The target is a Plasmodium protein containing a translation elongation factor P/YeiP central domain.

Target sequence: MKSIMNCIMTMGHMQNYLRNTLIIFGNTNFVKLKRHISVLANELKSGNIFLHNDKYCEVTEQRQIKQGRLATTNMVKQMYEQITFIDLSTLKSSSVKFACQAKVEKIEPKKTNAQIQYTDKQKNVVVCLDENYEDIEVPMNIFGVAEEYLEPGMQVSIFKHEEKIVKVNLPSSVLAALRKK

Starting binder, a 71-residue minibinder: NDDDVEMDPGDREALVRRFVERPELSGVELMEQLYNIVRQKYSKKQAEVLAFRVASATKYRIRERRRAQQQ

Co-folded model of the target and the binder:
Amino acid sequence: MKSIMNCIMTMGHMQNYLRNTLIIFGNTNFVKLKRHISVLANELKSGNIFLHNDKYCEVTEQRQIKQGRLATTNMVKQMYEQITFIDLSTLKSSSVKFACQAKVEKIEPKKTNAQIQYTDKQKNVVVCLDENYEDIEVPMNIFGVAEEYLEPGMQVSIFKHEEKIVKVNLPSSVLAALRKK
Amino acid sequence: NDDDVEMDPGDREALVRRFVERPELSGVELMEQLYNIVRQKYSKKQAEVLAFRVASATKYRIRERRRAQQQ
């Protein structure tokens, strides 16, 4: 069920991609066209979120890398996309190489505005209140080093995908304070 | 500034104690009732901030009481 939900999530770019993919000929088995959101690796841009090894990853840089040249033609031997990203569960940077035409599952999470109410240290979560006055529990690891600067009433943006917390955006003033320390 | 307003600690504690005994209230109901009480003494913007803080403290205390009962 949840893997199907990952495939159904639609965003502007993914919707266009799915329309183009539905023009399938010769091979009419639409089961192969899976109704999941996918893009080519070379279509990922900074700020896009994708699934990699079952983790939410935010693109920080995308580069096309060309390696090797044939001596006789001076043609490039191989090309790949190097995606530099932040693992949103650990907030640590990493990178991965994809073939230029590799498919990657792009995520467009739903944004919800909320305010920080309090921290529950036993569950290691921050309890936030959304605009509908419903509680949202955000795992503390999503905040990373910002944990020490959280205050009740702080305005945050919470990004969800299939009921999972993907990331949180903090006010610019908090981010500025973190840079000084 | 309205964002820096603080409620008298005794008044705040009295409201928290009152509403800790009303765990059946939804988030909307709790905020509405707290806002209406606080609005009697404070501006609209101030009452929004103070009611949120009291509601948050109330929810925290309810959560901690429930945890203690499960131990």

The site lies mostly on the target's strands. Ile116, Tyr118, Leu129 and Tyr133 offer nonpolar and aromatic surface, alongside polar Gln117 and acidic Asp120, Glu134 and Asp135. A loop adds Gln122 and Lys123. The binder meets this site with its second and third helices.

The structures and outcomes here are all predictions, with no binding measurements behind them. Each design edits the best binder so far, called the reference.

## Design 1: position 28

Changing valine 28 to arginine scores above the starting binder and gives a new reference. Both side chains rest against target Tyr133 from helix 2, so the contacts do not explain the gain.

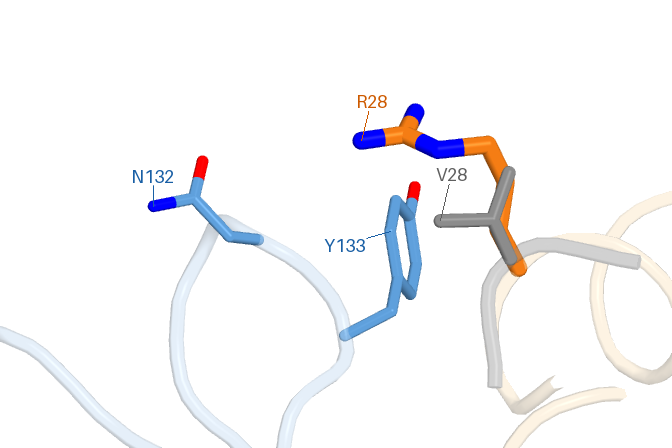
Valine 28 (old side chain, gray) to arginine (new, orange), beside target Asn132 and Tyr133 (blue). In every panel, a dashed line is a polar contact in that particular model; the text follows the consensus of the predictions, so the two can differ.

## Design 2: positions 52 and 67

Phenylalanine 52 to leucine, with arginine 67 to threonine, scores far below the reference. No reliable binding arrangement is predicted. In the reference's helix 3, Phe52 covers target Gln115, Ile116, Gln117, Leu129 and Gly153, while Arg67 forms a salt bridge with target Asp120 and a hydrogen bond with Gln122. Shortening either could be costly.

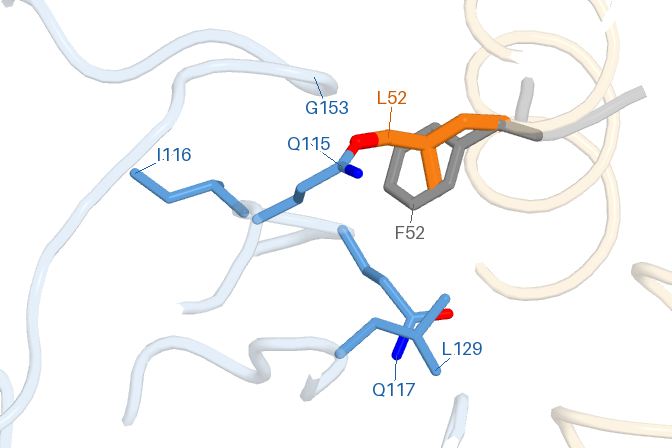
Phenylalanine 52 to leucine, near target Ile116, Gln117 and Leu129.

## Design 3: positions 28, 63 and 67

Together, arginine 28 to lysine, arginine 63 to leucine and arginine 67 to histidine score above the reference, and all carry forward.

The binder shifts. Lys28 keeps target Tyr133 and adds a salt bridge to Glu134, and both it and binder Gly27 gain backbone hydrogen bonds to target Asp135. On helix 3, Leu63 still touches target Tyr118 and Asp120, giving up salt bridges to Asp120 and Glu137 but removing a positive charge near Lys123. His67 only grazes target Gln122. This design alone cannot apportion the credit.

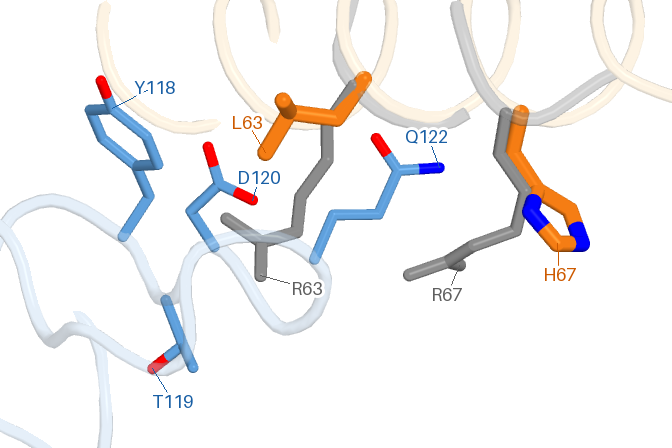
Arginine 63 to leucine and arginine 67 to histidine, with the old binder overlaid on the new pose, near target Tyr118, Asp120 and Gln122.

## Design 4: position 63

Returning leucine 63 to arginine scores far below the reference. Its salt bridges come back, but so does its closeness to target Lys123. The binder also moves, losing the links from Gly27 to target Asp135 and Lys28 to target Glu134. Leucine is thus preferred here, perhaps because repulsion and repositioning outweigh arginine's salt bridges.

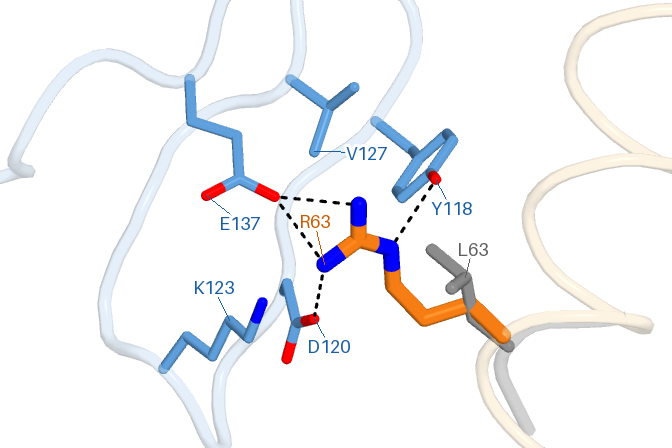
Leucine 63 to arginine, overlaid near target Asp120, Lys123 and Glu137.

## Design 5: position 59

With lysine 59 changed to methionine, the design scores far below the reference. Lys59, on helix 3, lies against target Tyr118, whereas the variant cannot be placed with confidence. Methionine is similarly long but neutral, which suggests that the charged tip matters even without a salt bridge in this reference.

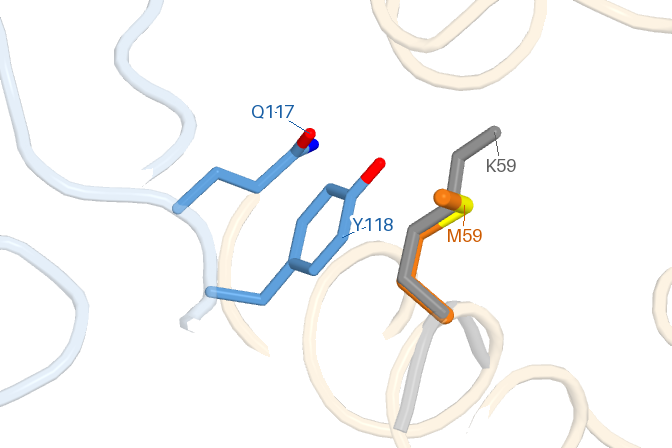
Lysine 59 to methionine, overlaid on the earlier pose beside target Gln117 and Tyr118.

## Design 6: positions 27 and 70

Glycine 27 to lysine plus glutamine 70 to leucine scores far below the reference, leaving the binder's placement uncertain. A long side chain may crowd the spot where Gly27, on helix 2, bonds to target Asp135. Leucine also cannot replace the hydrogen bond from Gln70, on helix 3, to target Gln122.

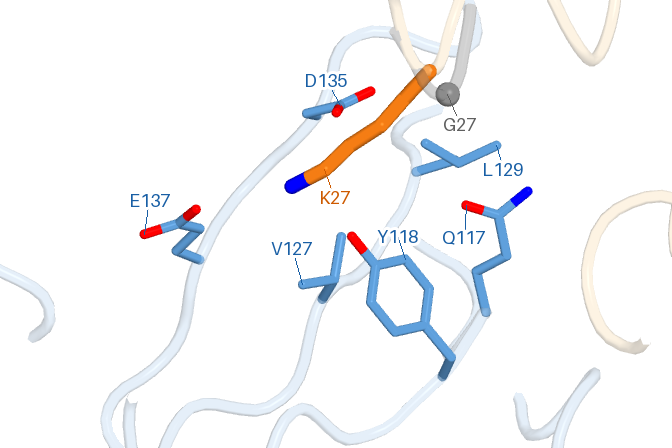
Glycine 27 to lysine, overlaid on the earlier pose near target Leu129 and Asp135.

## Design 7: positions 27 and 28

Pairing glycine 27 to histidine with lysine 28 to phenylalanine scores far below the reference. No dependable pose emerges. Two rings may fit poorly where the binder approaches target Asp135, and phenylalanine has no charge to pair with target Glu134.

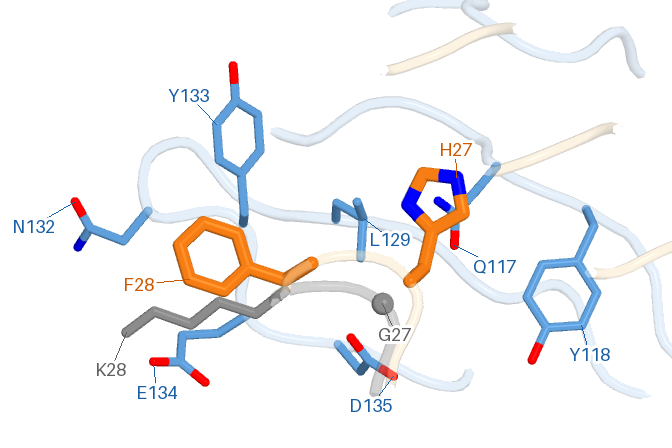
Glycine 27 to histidine and lysine 28 to phenylalanine, overlaid near target Tyr133, Glu134 and Asp135.

## Design 8: position 63

Leucine 63 to tryptophan scores far below the reference. The predicted arrangement is unreliable, but the bulky indole plausibly exceeds the space leucine occupies against target Tyr118 and Asp120.

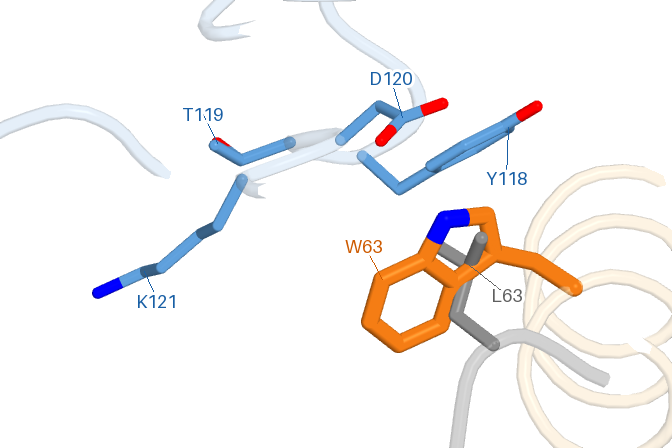
Leucine 63 to tryptophan, beside target Tyr118 and Asp120.

## Design 9: position 70

Changing glutamine 70 to histidine scores about level with the reference, which stays in place. The hydrogen bond to target Gln122 disappears and His70 finds no lasting partner, so that bond appears to contribute little.

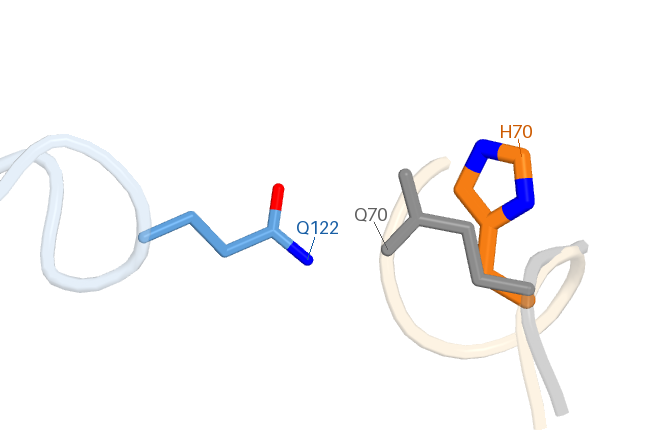
Glutamine 70 to histidine, near target Gln122.

## Design 10: position 52

The single edit of phenylalanine 52 to histidine scores far below the reference. The binder sits differently, with His52 touching and hydrogen bonding to target Tyr133 instead of covering the patch around Ile116 and Leu129. That patch seems to need a larger, less polar ring.

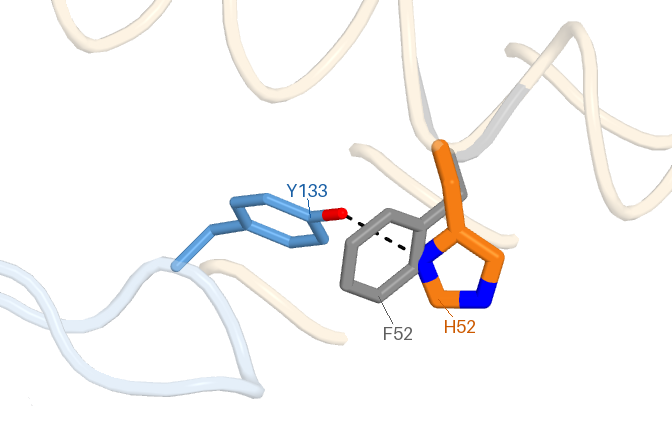
Phenylalanine 52 to histidine, with the old binder overlaid on the new pose beside target Tyr133.

## Design 11: position 63

Leucine 63 to asparagine scores below the reference. Asn63 retains target Tyr118 and hydrogen bonds to Asp120, and binder Lys59 gains bonds to target Gln117 and Asp135. However, Gly27 loses target Asp135 and Lys28 loses target Glu134. The new polar contacts apparently do not repay these losses.

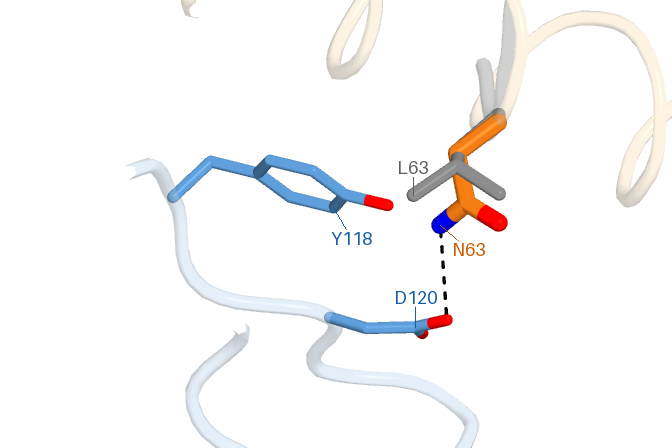
Leucine 63 to asparagine, overlaid beside target Tyr118 and Asp120.

## Design 12: positions 28, 52 and 63

A design combining lysine 28 to threonine, phenylalanine 52 to glycine and leucine 63 to isoleucine scores far below the reference. It has no trustworthy pose. Removing the Phe52 ring is a likely cause, though losing lysine's charge near target Glu134 or altering the branching beside target Tyr118 could contribute.

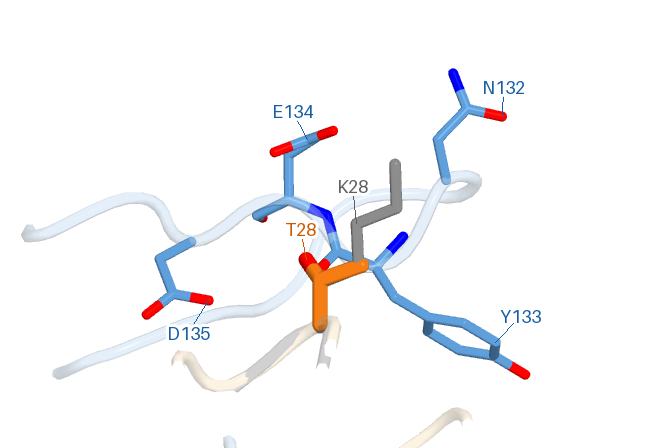
Lysine 28 to threonine, overlaid on the earlier pose near target Tyr133 and Glu134.

## Design 13: positions 27 and 67

Glycine 27 to asparagine, with histidine 67 to arginine, scores above the reference and replaces it.

Asn27 lies against target Leu129 and Tyr133, hydrogen bonding to Asp135 and the Tyr133 backbone. A compact amide seems well suited to these partners. Arg67 restores the salt bridge to target Asp120 and the hydrogen bond to Gln122. Binder Lys59 regains its bonds to target Gln117 and Asp135, while Lys28 releases target Glu134 and Asp135. Either edit, or both, may supply the gain.

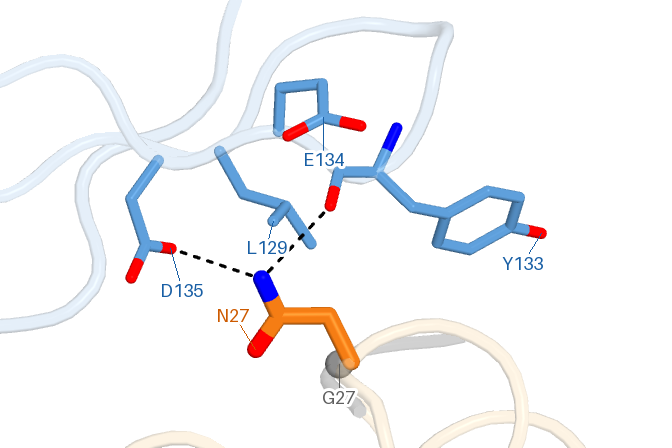
Glycine 27 to asparagine, overlaid near target Leu129, Tyr133 and Asp135.

## Design 14: positions 52 and 60

Phenylalanine 52 to methionine and tyrosine 60 to tryptophan together score far below the reference. Met52 trades target Ile116 and Gly153 for Tyr133 and Pro152. Trp60, on helix 3, keeps target Tyr118 and adds Thr119. Binder Asn27 and Lys59 each lose a hydrogen bond, suggesting that the altered packing disturbs neighboring interactions.

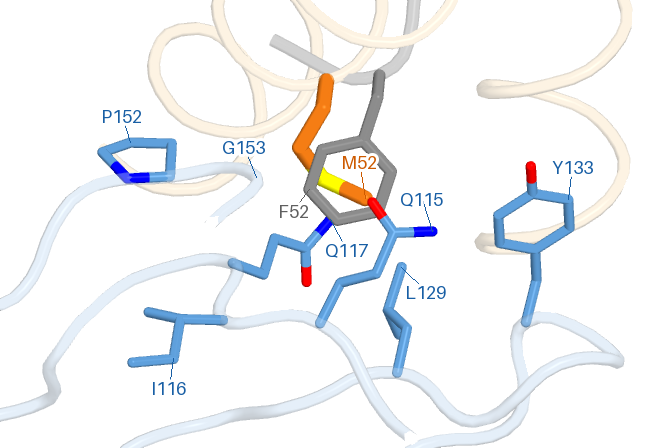
Phenylalanine 52 to methionine, among target Ile116, Leu129, Tyr133 and Pro152.

## Design 15: positions 31, 59 and 67

Editing methionine 31 to glutamate, lysine 59 to tyrosine and arginine 67 to methionine scores far below the reference. Its placement is unresolved. The edits remove the positive partners of target Asp135 and Asp120 and put an acid where Met31, on helix 2, meets target Tyr133. This probably suits the acidic site poorly.

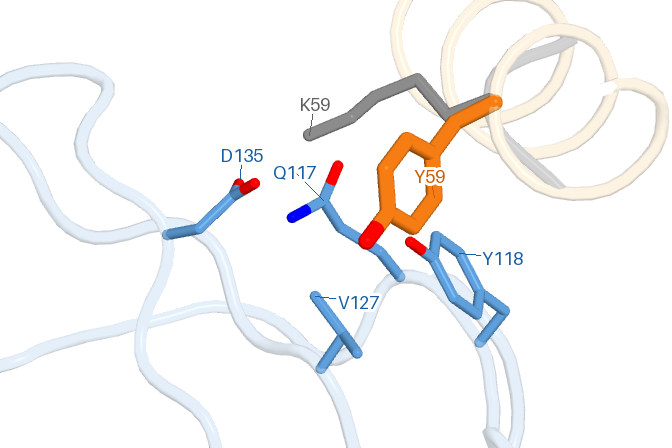
Lysine 59 to tyrosine, overlaid on the earlier pose near target Gln117 and Asp135.

## Design 16: positions 31 and 67

Methionine 31 to glutamine plus arginine 67 to glutamine scores below the reference. Gln31 keeps target Tyr133 and adds Leu129, but Gln67 loses the salt bridge to target Asp120 and scarcely reaches Gln122. The missing charge is a plausible cause, although neither edit is tested alone.

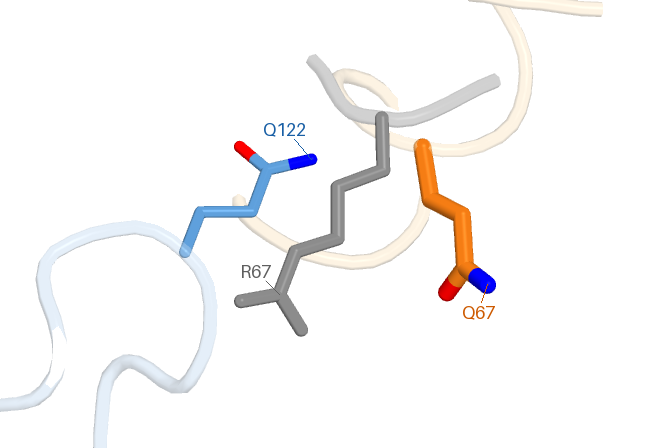
Arginine 67 to glutamine, overlaid near target Gln122.

## Design 17: positions 27, 56 and 67

With asparagine 27 to arginine, serine 56 to alanine and arginine 67 to serine, the design scores far below the reference. No convincing pose is predicted. Arg27 may be too long for asparagine's place, and Ser67 cannot form a salt bridge with target Asp120. Ala56 removes a hydroxyl where helix 3 meets target Gln117.

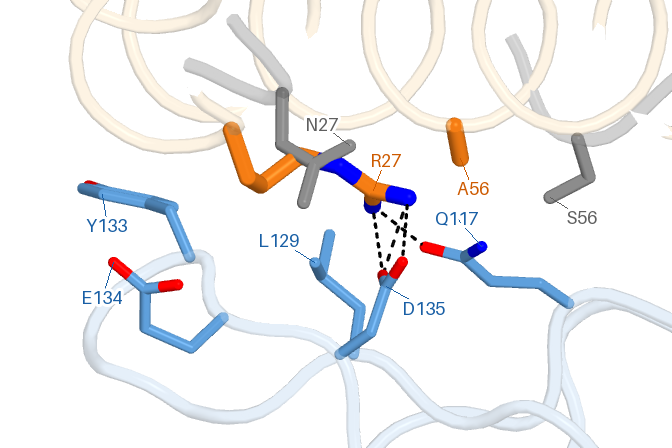
Asparagine 27 to arginine and serine 56 to alanine, near target Gln117, Tyr133 and Asp135.

## Design 18: positions 27, 56 and 63

Asparagine 27 to isoleucine, serine 56 to tyrosine and leucine 63 to tyrosine jointly score far below the reference. The binding arrangement is again uncertain. Isoleucine lacks asparagine's hydrogen-bonding amide, and the tyrosines may crowd target Gln117 and Asp120.

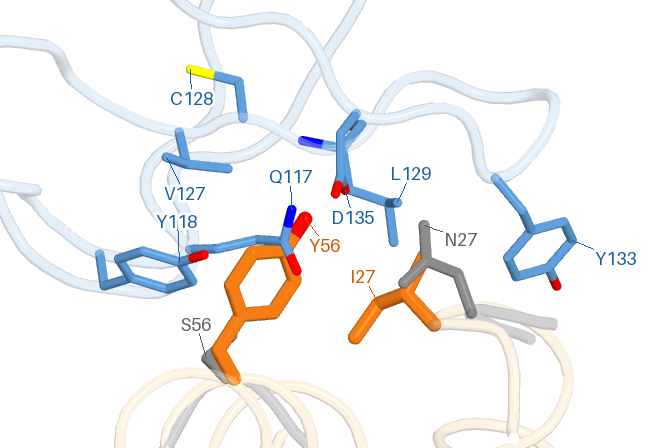
Asparagine 27 to isoleucine and serine 56 to tyrosine, overlaid near target Gln117, Leu129 and Asp135.

## What the predictions favor

Design 13 is the best overall and scores far above the start, with a confidently predicted interface. Its net edits are glycine 27 to asparagine, valine 28 to lysine and arginine 63 to leucine.

Final sequence: NDDDVEMDPGDREALVRRFVERPELSNKELMEQLYNIVRQKYSKKQAEVLAFRVASATKYRILERRRAQQQ

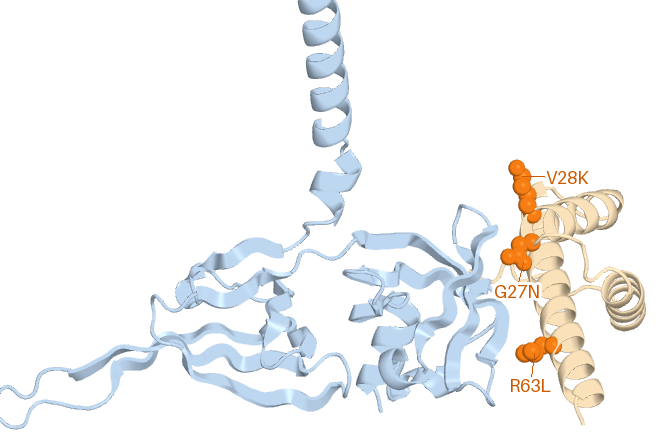
The final complex, with the target pale blue, the binder pale orange and side chains that differ from the start as orange spheres.

On binder helix 3, the predictions favor phenylalanine at 52 over target Ile116 and Leu129, lysine at 59 near target Gln117 and Asp135, and medium-sized, nonpolar leucine at 63. Single edits support all three. Combined edits suggest a compact amide at 27 and arginine at 67, the latter facing target Asp120. Binder Lys28 and Met31 cover target Tyr133, and binder Tyr60 meets target Tyr118.

The predictions argue against smaller or more polar residues at 52, and against arginine, asparagine or large rings at 63. More tentatively, they disfavor bulk at 27 or 56 and the removal of positive charges that face the target's aspartates.